# Reading the MgrA surface, one binder change at a time

The target is MgrA, an HTH-type transcriptional regulator from Salinicoccus.

Target sequence: MTKSTLDERICFNLYNLQRQINRFYNKSILNEMDITYPQFLVLNILQDKKQVNIKTLAKMLRLDTGTISPLIRRMEKLDLVHRWRDADDQRLVYIEATERGKKLEEKLDKSFESFSEAIDIAPEEEEALLAHIKHIDAMLTKNAFRN

Starting binder, the first baseline: SSSDDDDDDDDDDGDADDAFFARIESLLRIATDPSASPEDRSRSLDNALFMMADAKGEEKPALMALYDAYMAKLQ

Here is the predicted structure of the unmutated complex.
Amino acid sequence: MTKSTLDERICFNLYNLQRQINRFYNKSILNEMDITYPQFLVLNILQDKKQVNIKTLAKMLRLDTGTISPLIRRMEKLDLVHRWRDADDQRLVYIEATERGKKLEEKLDKSFESFSEAIDIAPEEEEALLAHIKHIDAMLTKNAFRN
Amino acid sequence: SSSDDDDDDDDDDGDADDAFFARIESLLRIATDPSASPEDRSRSLDNALFMMADAKGEEKPALMALYDAYMAKLQ
């Protein structure tokens, strides 16, 4: 009988876990909010920060500004966000949730609560897990290419 | 009013959609270019996949075809 060690490897388990988490939120997001996962991420950031510019969004999401800009324009057409200029410096363009966007943010809270209930782990265990994930990410970023 | 008079919005939607598709294709081209650095290829792929996740239902078949065409270059 041949045994596989694949199910004991961190990389395989993280790959499967990410797919399951995506399915969990996609069912909630697609069925109730009628938004995409990128739009969900932007609204989540705005729920916390209230307002941001495109450069800050790109940094937080670890993406190019050229990737974020089209997303924001599409969200603006859907009345999820709007852009406004600083009264004192019109070069500063901020992004902020609309009334419709804020209503969807309330549904985000329910989705996060449902996820927390589904995984049912203690807060200190969740905190430790996050610390380990961040550590692995930092090491891979520093050591991704030996040469 | 006629839906044909929404051409400015459709043109904006078409311009935004054309830019959306063009950006994804540009990123996929870099992601599958053997002369690009591994870092540039990885970053470009990440950005392309993120943008593709914002696809609307009617956009998904064309984007999957585009993705498949570029990924075939790696095989």
């Amino acid at each position: 009988m041949t045994k596989s060690t694949l199910d004991e490897r961190i990389c395989f388990n993280l790959y499967n876990l990410q797919r399951q988490i995506n399915r969990f939120y996609n069912k909630s997001i697609l069925n109730e909010m009628d938004i995409t996962y990128p739009q969900f991420l932007v609204l989540n950031i705005l729920q916390d920060k209230k307002q941001v510019n495109i450069k800050t969004l790109a940094k937080m999401l670890r993406l190019d500004t050229g990737t974020i800009s089209p997303l924001i324009r599409r969200m603006e057409k859907l009345d999820l966000v709007h852009r406004w200029r600083d009264a004192d410096d019109q070069r500063l363009v901020y992004i902020e949730a609309t009334e419709r966007g804020k209503k969807l943010e309330e549904k985000l809270d329910k989705s996060f609560e449902s996820f927390s209930e589904a995984i049912d782990i203690a807060p200190e265990e969740e905190e430790a897990l996050l610390a380990h994930i961040k550590h692995i990410d930092a090491m891979l970023t520093k050591n991704a290419f030996r040469n | 009013s006629s839906s044909d008079d929404d051409d400015d919005d459709d043109d904006d939607d078409g311009d935004a959609d054309d830019a959306f598709f063009a950006r994804i294709e540009s990123l996929l081209r870099i992601a599958t270019d053997p002369s690009a650095s591994p870092e540039d290829r990885s970053r470009s792929l990440d950005n392309a996949l993120f943008m593709m996740a914002d696809a609307k239902g009617e956009e998904k078949p064309a984007l999957m075809a585009l993705y498949d065409a570029y990924m075939a270059k790696l095989q």

Every structure and every verdict on binding below comes from computer prediction; nothing here has been measured.

## A16P

Residue 16 of the binder sits at the start of helix 1. In the baseline it is an alanine that only grazes the target's R73 and K77. This mutant makes it a proline. Is its binding stronger or weaker?

Result: Stronger, by prediction. P16 now rests against R73, R74 and K77 of the target. Nearby, the binder's D15 and D17 both gain salt bridges to K77. A likely reason is that proline's larger nonpolar surface covers more of these long side chains than alanine's methyl can. A16P joins the baseline.

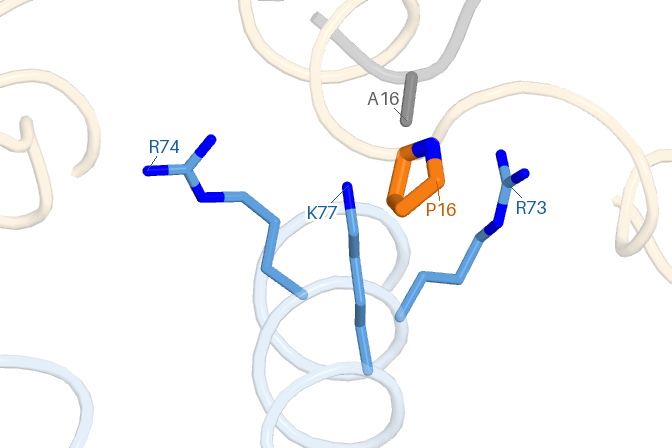
A16P in close-up, with the old side chain in gray, the new one in orange and target residues R73, R74 and K77 in blue. In every panel, a dashed line is a polar contact in that particular model; only those that persist from model to model count as bonds in the text.

## D17Y

One residue along helix 1, the binder's D17 forms salt bridges with the target's R74 and K77. The next mutant puts a tyrosine there, swapping a small charged side chain for a large aromatic one. How does that change binding to the target?

Result: It is predicted to erode binding. Y17 makes no lasting contact with the target, and the neighboring D15 loses its salt bridge to K77. The probable cause is charge: tyrosine is neutral, so it can't pair with two basic residues as aspartate does. The baseline keeps D17.

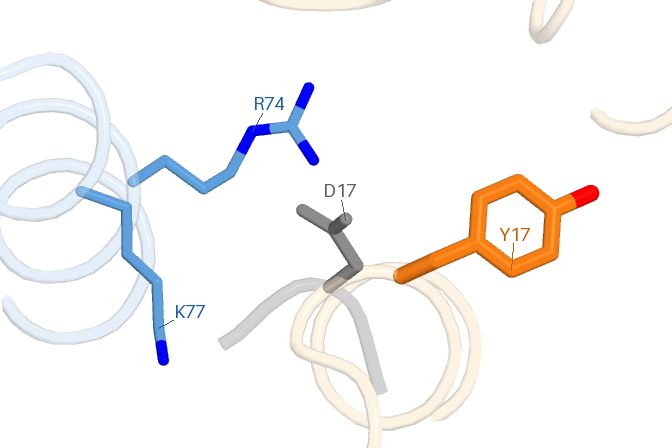
D17Y in close-up, with target residues R74 and K77.

## D9E

D9 belongs to the acidic loop that leads into helix 1, and it has no lasting contact with the target. Changing it to glutamate keeps the negative charge and lengthens the side chain slightly. Does this improve, impair or maintain binding?

Result: It likely maintains it, according to the model. E9 finds no steady partner on the target either. With the charge unchanged and no contact before or after, there is little here to shift the balance. The baseline stays as it is.

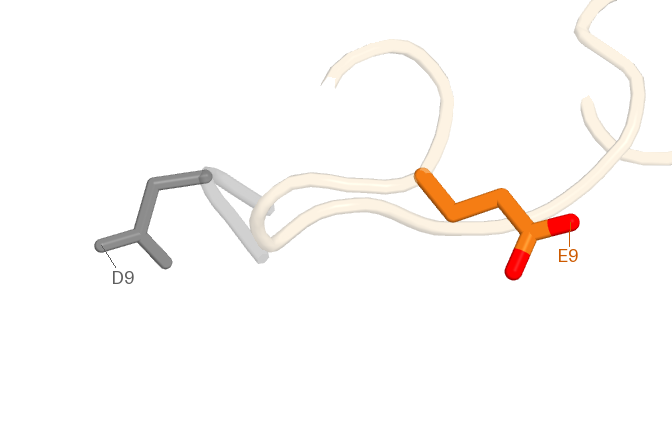
D9E in close-up, with the old binder laid onto the new pose and no target residue near enough to draw.

## D54N

D54, on helix 2 of the binder, is busy. It hydrogen-bonds to the target's T36 and Q39, lies against T36, P38 and L71, and forms a salt bridge with R74, to which its backbone also hydrogen-bonds. Asparagine has nearly the same size and shape but no charge. Is it true that D54N would leave binding unaffected?

Result: No, binding is predicted to drop, and by a large margin. N54 keeps the hydrogen bonds to T36, Q39 and R74 but loses the salt bridge. The binder's D15 also loses its link to K77. Since size and hydrogen bonding barely change, the missing negative charge beside R74 is the likeliest culprit. D54 stays in the baseline.

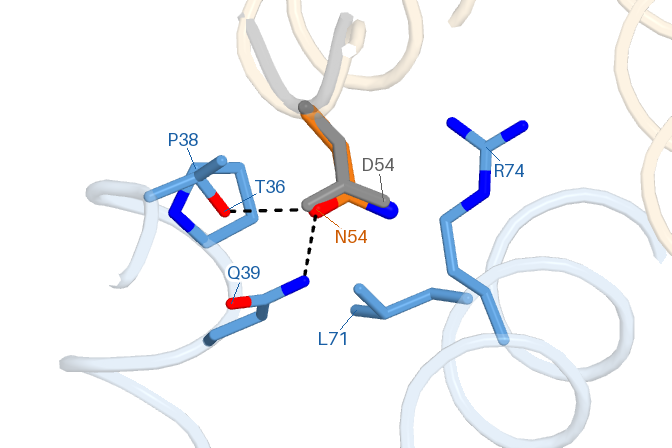
D54N in close-up, with target residues T36, P38, Q39, L71 and R74.

## D17F

Back at position 17, where the baseline's aspartate pairs with the target's R74 and K77, this mutant carries phenylalanine, which is aromatic like tyrosine but has no hydroxyl. Should it count as a downgrade from the baseline?

Result: Yes, a downgrade, as far as the prediction goes. F17 holds no steady contact, both of its salt bridges are gone, and the binder's pose shifts on the target. D15 loses K77 here too. As with tyrosine, the loss of negative charge is a fitting explanation, though the shifted pose may contribute. The baseline is unchanged.

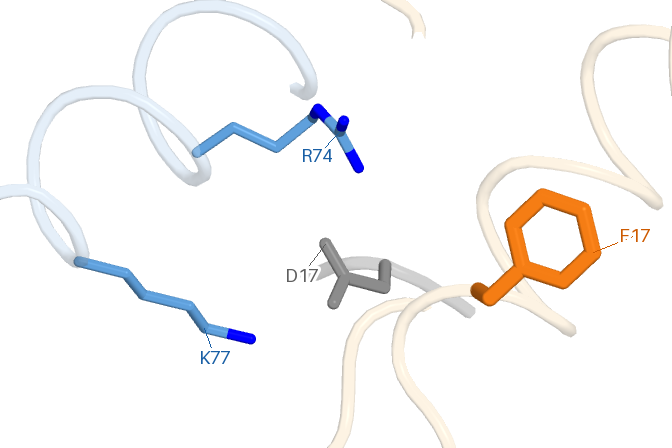
D17F in close-up, with target residues R74 and K77.

## F50V

F50 points from the binder's helix 2 into a greasy patch of the target, touching P38, L63 and L71. Valine is also nonpolar but much smaller. Is the F50V mutant's binding stronger or weaker?

Result: Weaker, the model expects. V50 still meets L63 but no longer reaches P38 or L71. The likely reason is size: valine is too small to cover the patch that phenylalanine fills. F50 remains in the baseline.

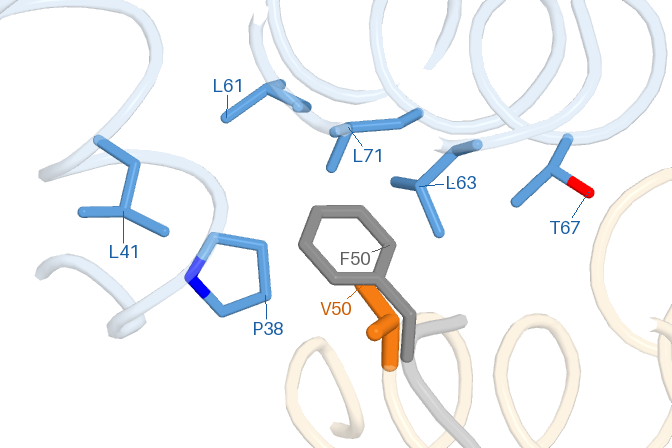
F50V in close-up, with target residues P38, L41, L61, L63, T67 and L71.

## D7A

D7 lies in the binder's acidic loop and brushes past the target's R91 and V93. Alanine removes both its charge and most of its side chain. What does that do to binding?

Result: It leaves predicted binding about where it was. A7 picks up a hydrogen bond from its backbone to the target's R85, a contact that doesn't depend on the alanine side chain. The old side chain's touch was slight, so losing it probably costs little. The baseline keeps D7.

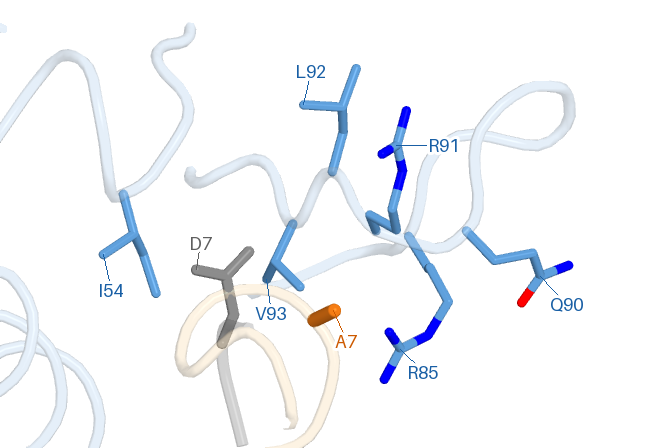
D7A in close-up, with target residues I54, R85, Q90, R91, L92 and V93.

## D8E

Next door, D8 has no lasting contact with the target. Glutamate in its place is one carbon longer and equally charged. Does the change improve, impair or maintain binding?

Result: It likely maintains binding, on the model's reading. That is notable because E8 does gain contacts: it lies against the target's I54 and S69, and its backbone hydrogen-bonds to S69 and R83. The contacts don't explain why this brings no benefit. The baseline stands.

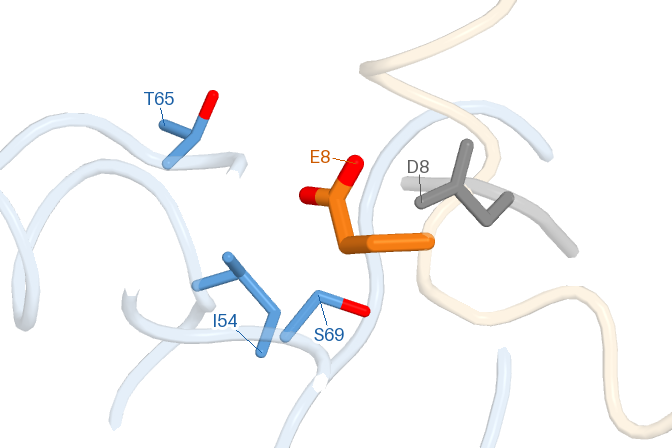
D8E in close-up, with target residues I54, T65 and S69.

## P16Q

P16, now part of the baseline, rests on the target's R73, R74 and K77. Glutamine is longer, polar and uncharged. Is it true that this change would leave binding unaffected?

Result: No, binding is predicted to drop. Q16 holds no steady contact with the target, and the salt bridges from the binder's D15 and D17 to K77 disappear with it. Proline's compact nonpolar surface seems to suit this spot better than a polar, flexible chain. P16 stays.

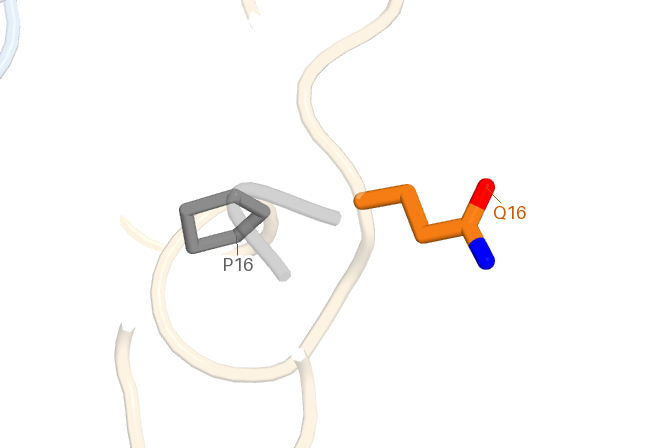
P16Q in close-up, with the old binder laid onto the new pose and no target residue near enough to draw.

## A53Q

A53 sits on the binder's helix 2 and touches the target's P38 with its small methyl group. Glutamine is far longer and ends in a polar amide. Is this mutant a downgrade from the baseline?

Result: No, an upgrade, by prediction. The listed contact is the same as before, with Q53 lying against P38, so the contacts alone don't account for the gain. One possibility is that the longer side chain simply covers more of the proline. A53Q joins A16P in the baseline.

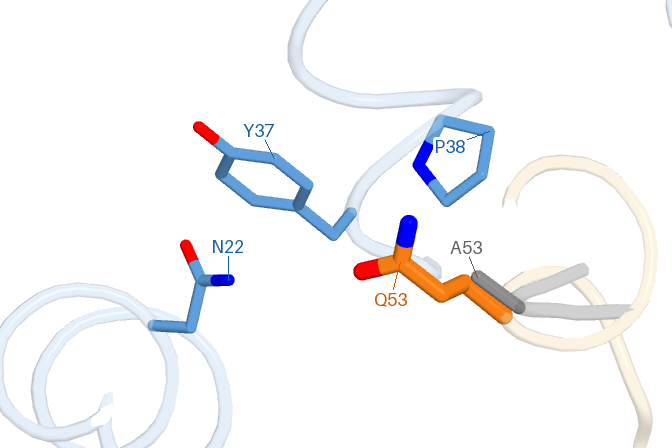
A53Q in close-up, with target residues N22, Y37 and P38.

## D12E

D12, near the end of the binder's acidic loop, only skims the target's R73. Glutamate offers the same charge on a longer side chain. Is its binding stronger or weaker?

Result: Neither; the two are predicted to be about equal. E12 forms salt bridges with the target's R83 and R85, yet the verdict doesn't move. Perhaps charge pairs out here, in a loop already crowded with acids, add little. The baseline keeps D12.

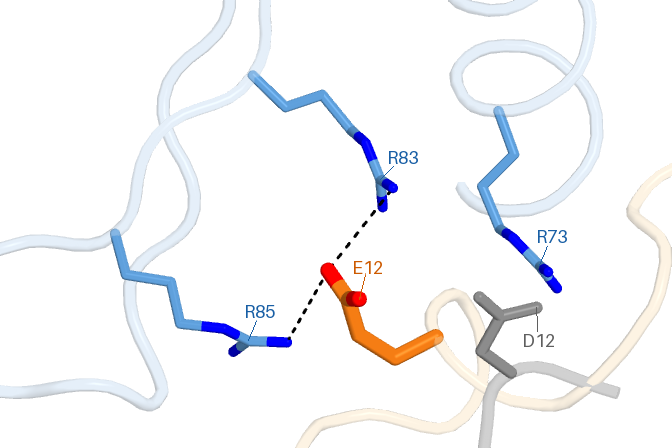
D12E in close-up, with target residues R73, R83 and R85.

## F20L

F20, on the binder's helix 1, lies against the target's R74. Leucine is nonpolar too, but smaller and not aromatic. How does the change affect binding?

Result: It erodes binding, the prediction says. L20 still touches R74, so the partner is the same and the quality of the contact must be in question. An aromatic ring can sit favorably against a positively charged arginine, and leucine can't offer that, which may be the difference. F20 stays.

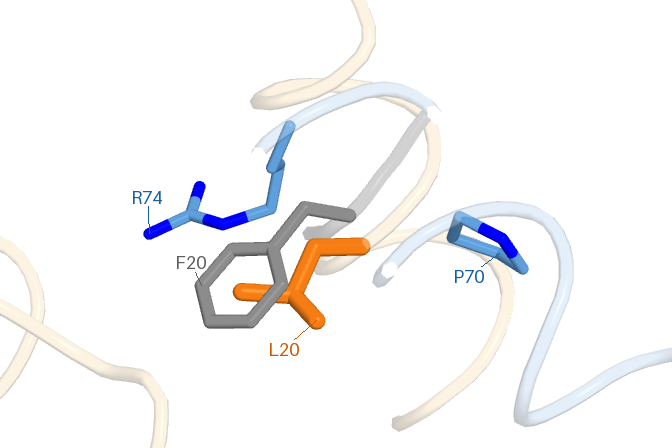
F20L in close-up, with target residues P70 and R74.

## F50L

Position 50 returns with a larger replacement than valine. In the current baseline, F50 touches the target's P38, L41 and L63. Does leucine there improve, impair or maintain binding?

Result: It likely impairs binding, with a large predicted loss. L50 keeps P38 and L63 but gives up L41. Like valine, leucine lacks phenylalanine's bulk and flat ring. Why it should fare so badly while keeping two of three contacts isn't clear from the contacts. The baseline keeps F50.

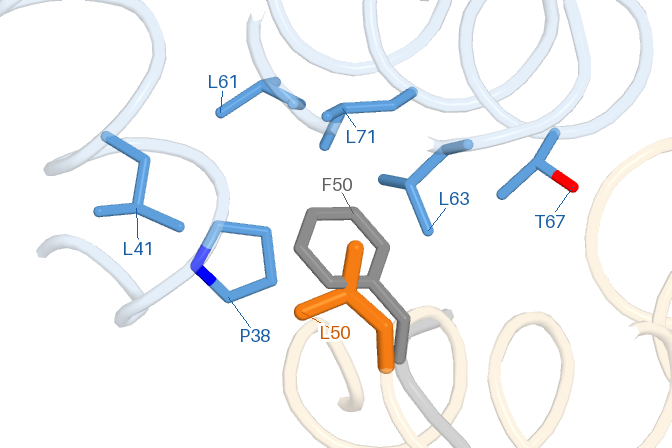
F50L in close-up, with target residues P38, L41, L61, L63, T67 and L71.

## S44G

S44 is on the binder's helix 2 but has no lasting contact with the target. Glycine removes its side chain altogether. Is it true that binding would be unaffected?

Result: Yes, essentially unaffected, by the model's estimate. G44 makes no steady contact either, so the interface has lost nothing it was using. The baseline keeps S44.

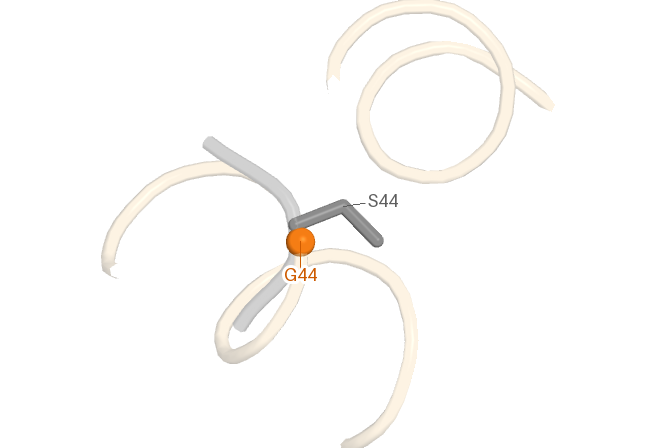
S44G in close-up, with no target residue near enough to draw.

## D11L

D11, another acid in the binder's loop, has no steady partner on the target. Leucine trades its charge for a greasy side chain. Is the mutant a downgrade from the baseline?

Result: No, essentially a lateral move in the prediction. L11 gains a hydrogen bond from its backbone to the target's R73, but its side chain finds no listed contact, so the new greasy surface probably contributes little. D11 stays.

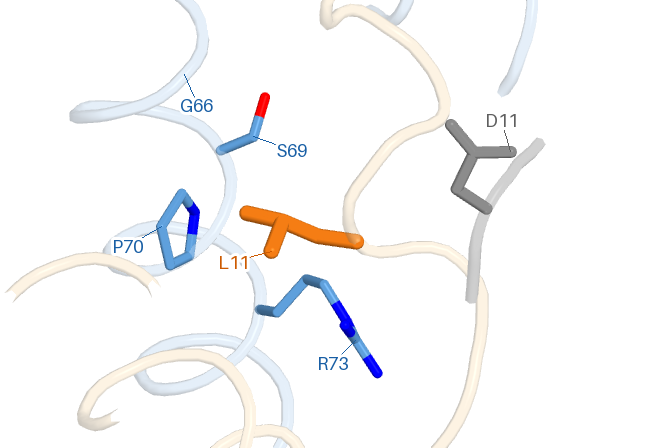
D11L in close-up, with the old binder laid onto the new pose and target residues G66, S69, P70 and R73.

## M51Q

M51, beside F50 on the binder's helix 2, lies against the target's T67 and P70. Glutamine is similar in length but polar. Is its binding stronger or weaker?

Result: Weaker, and by a wide predicted margin. Q51 merely grazes T67 and loses P70. Elsewhere, the binder's P16 lets go of R73 and R74, and D15 loses K77. With length nearly matched, polarity is the likely problem: an amide is a poor substitute for a nonpolar chain against proline. M51 stays.

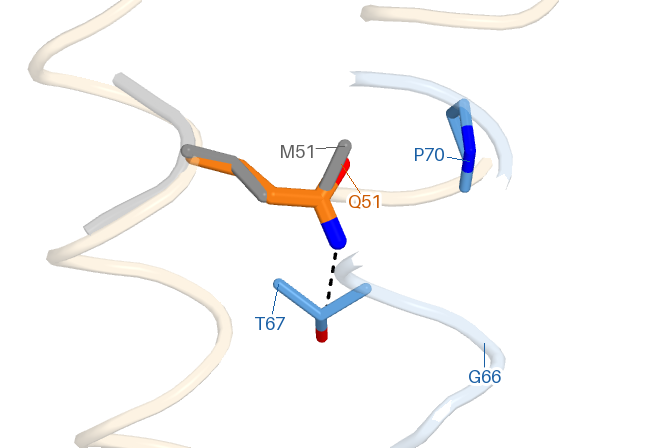
M51Q in close-up, with target residues G66, T67 and P70.

## S2R

S2 is almost at the binder's first residue and has no lasting contact with the target. Arginine makes it long and positively charged. What happens to binding?

Result: Predicted binding stays as it was. R2 finds no steady partner. D12 of the binder now lies against the target's R73, but that brings no visible benefit. A side chain that doesn't reach the target has little to offer. The baseline keeps S2.

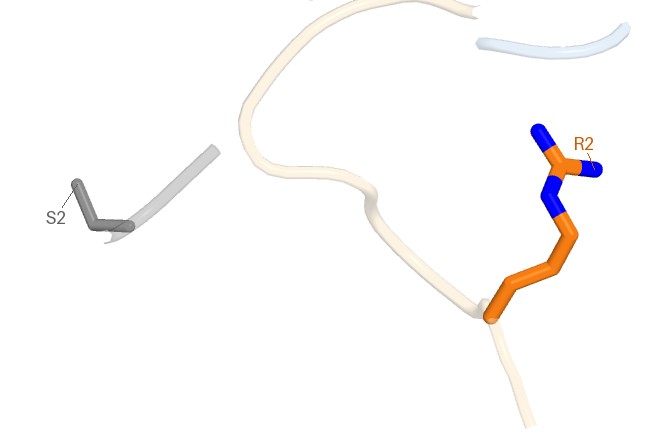
S2R in close-up, with the old binder laid onto the new pose and no target residue near enough to draw.

## The design that comes out ahead

The best predicted design is the starting binder plus A16P and A53Q.

Final binder: SSSDDDDDDDDDDGDPDDAFFARIESLLRIATDPSASPEDRSRSLDNALFMMQDAKGEEKPALMALYDAYMAKLQ

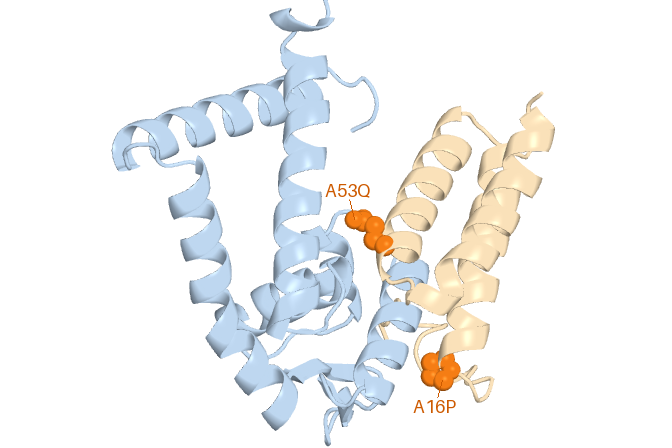
The whole final complex, with the target in pale blue, the binder in pale orange and the changed side chains as orange spheres.

## What this target wants from a binder

The predictions favor a binder that offers MgrA negative charge and nonpolar surface, each in its own place. Acids belong beside the basic residues R74 and K77. At position 17, both neutral aromatics lose ground to aspartate, and at position 54 even the near-identical asparagine falls far behind.

The greasy patch around P38, L41 and L63 calls for a phenylalanine at position 50, since neither valine nor leucine replaces it. Position 51 favors methionine over polar glutamine against T67 and P70. Position 20 favors an aromatic ring on R74 over leucine. At position 16, proline beats both alanine and glutamine, while at position 53 glutamine beats alanine for reasons the contacts leave open.

The acidic loop is more forgiving. Single changes at positions 7, 8, 9, 11 and 12 make little predicted difference, even when they add contacts, though nothing here tests removing several acids together. The binder's R23, R43 and N47 all engage the target's D64, and E59 pairs with R74. None of these was varied, so their importance is only suggested by their contacts.

What to avoid, then, is neutralizing the acids that face R74, shrinking F50, or putting a polar side chain where M51 meets the target.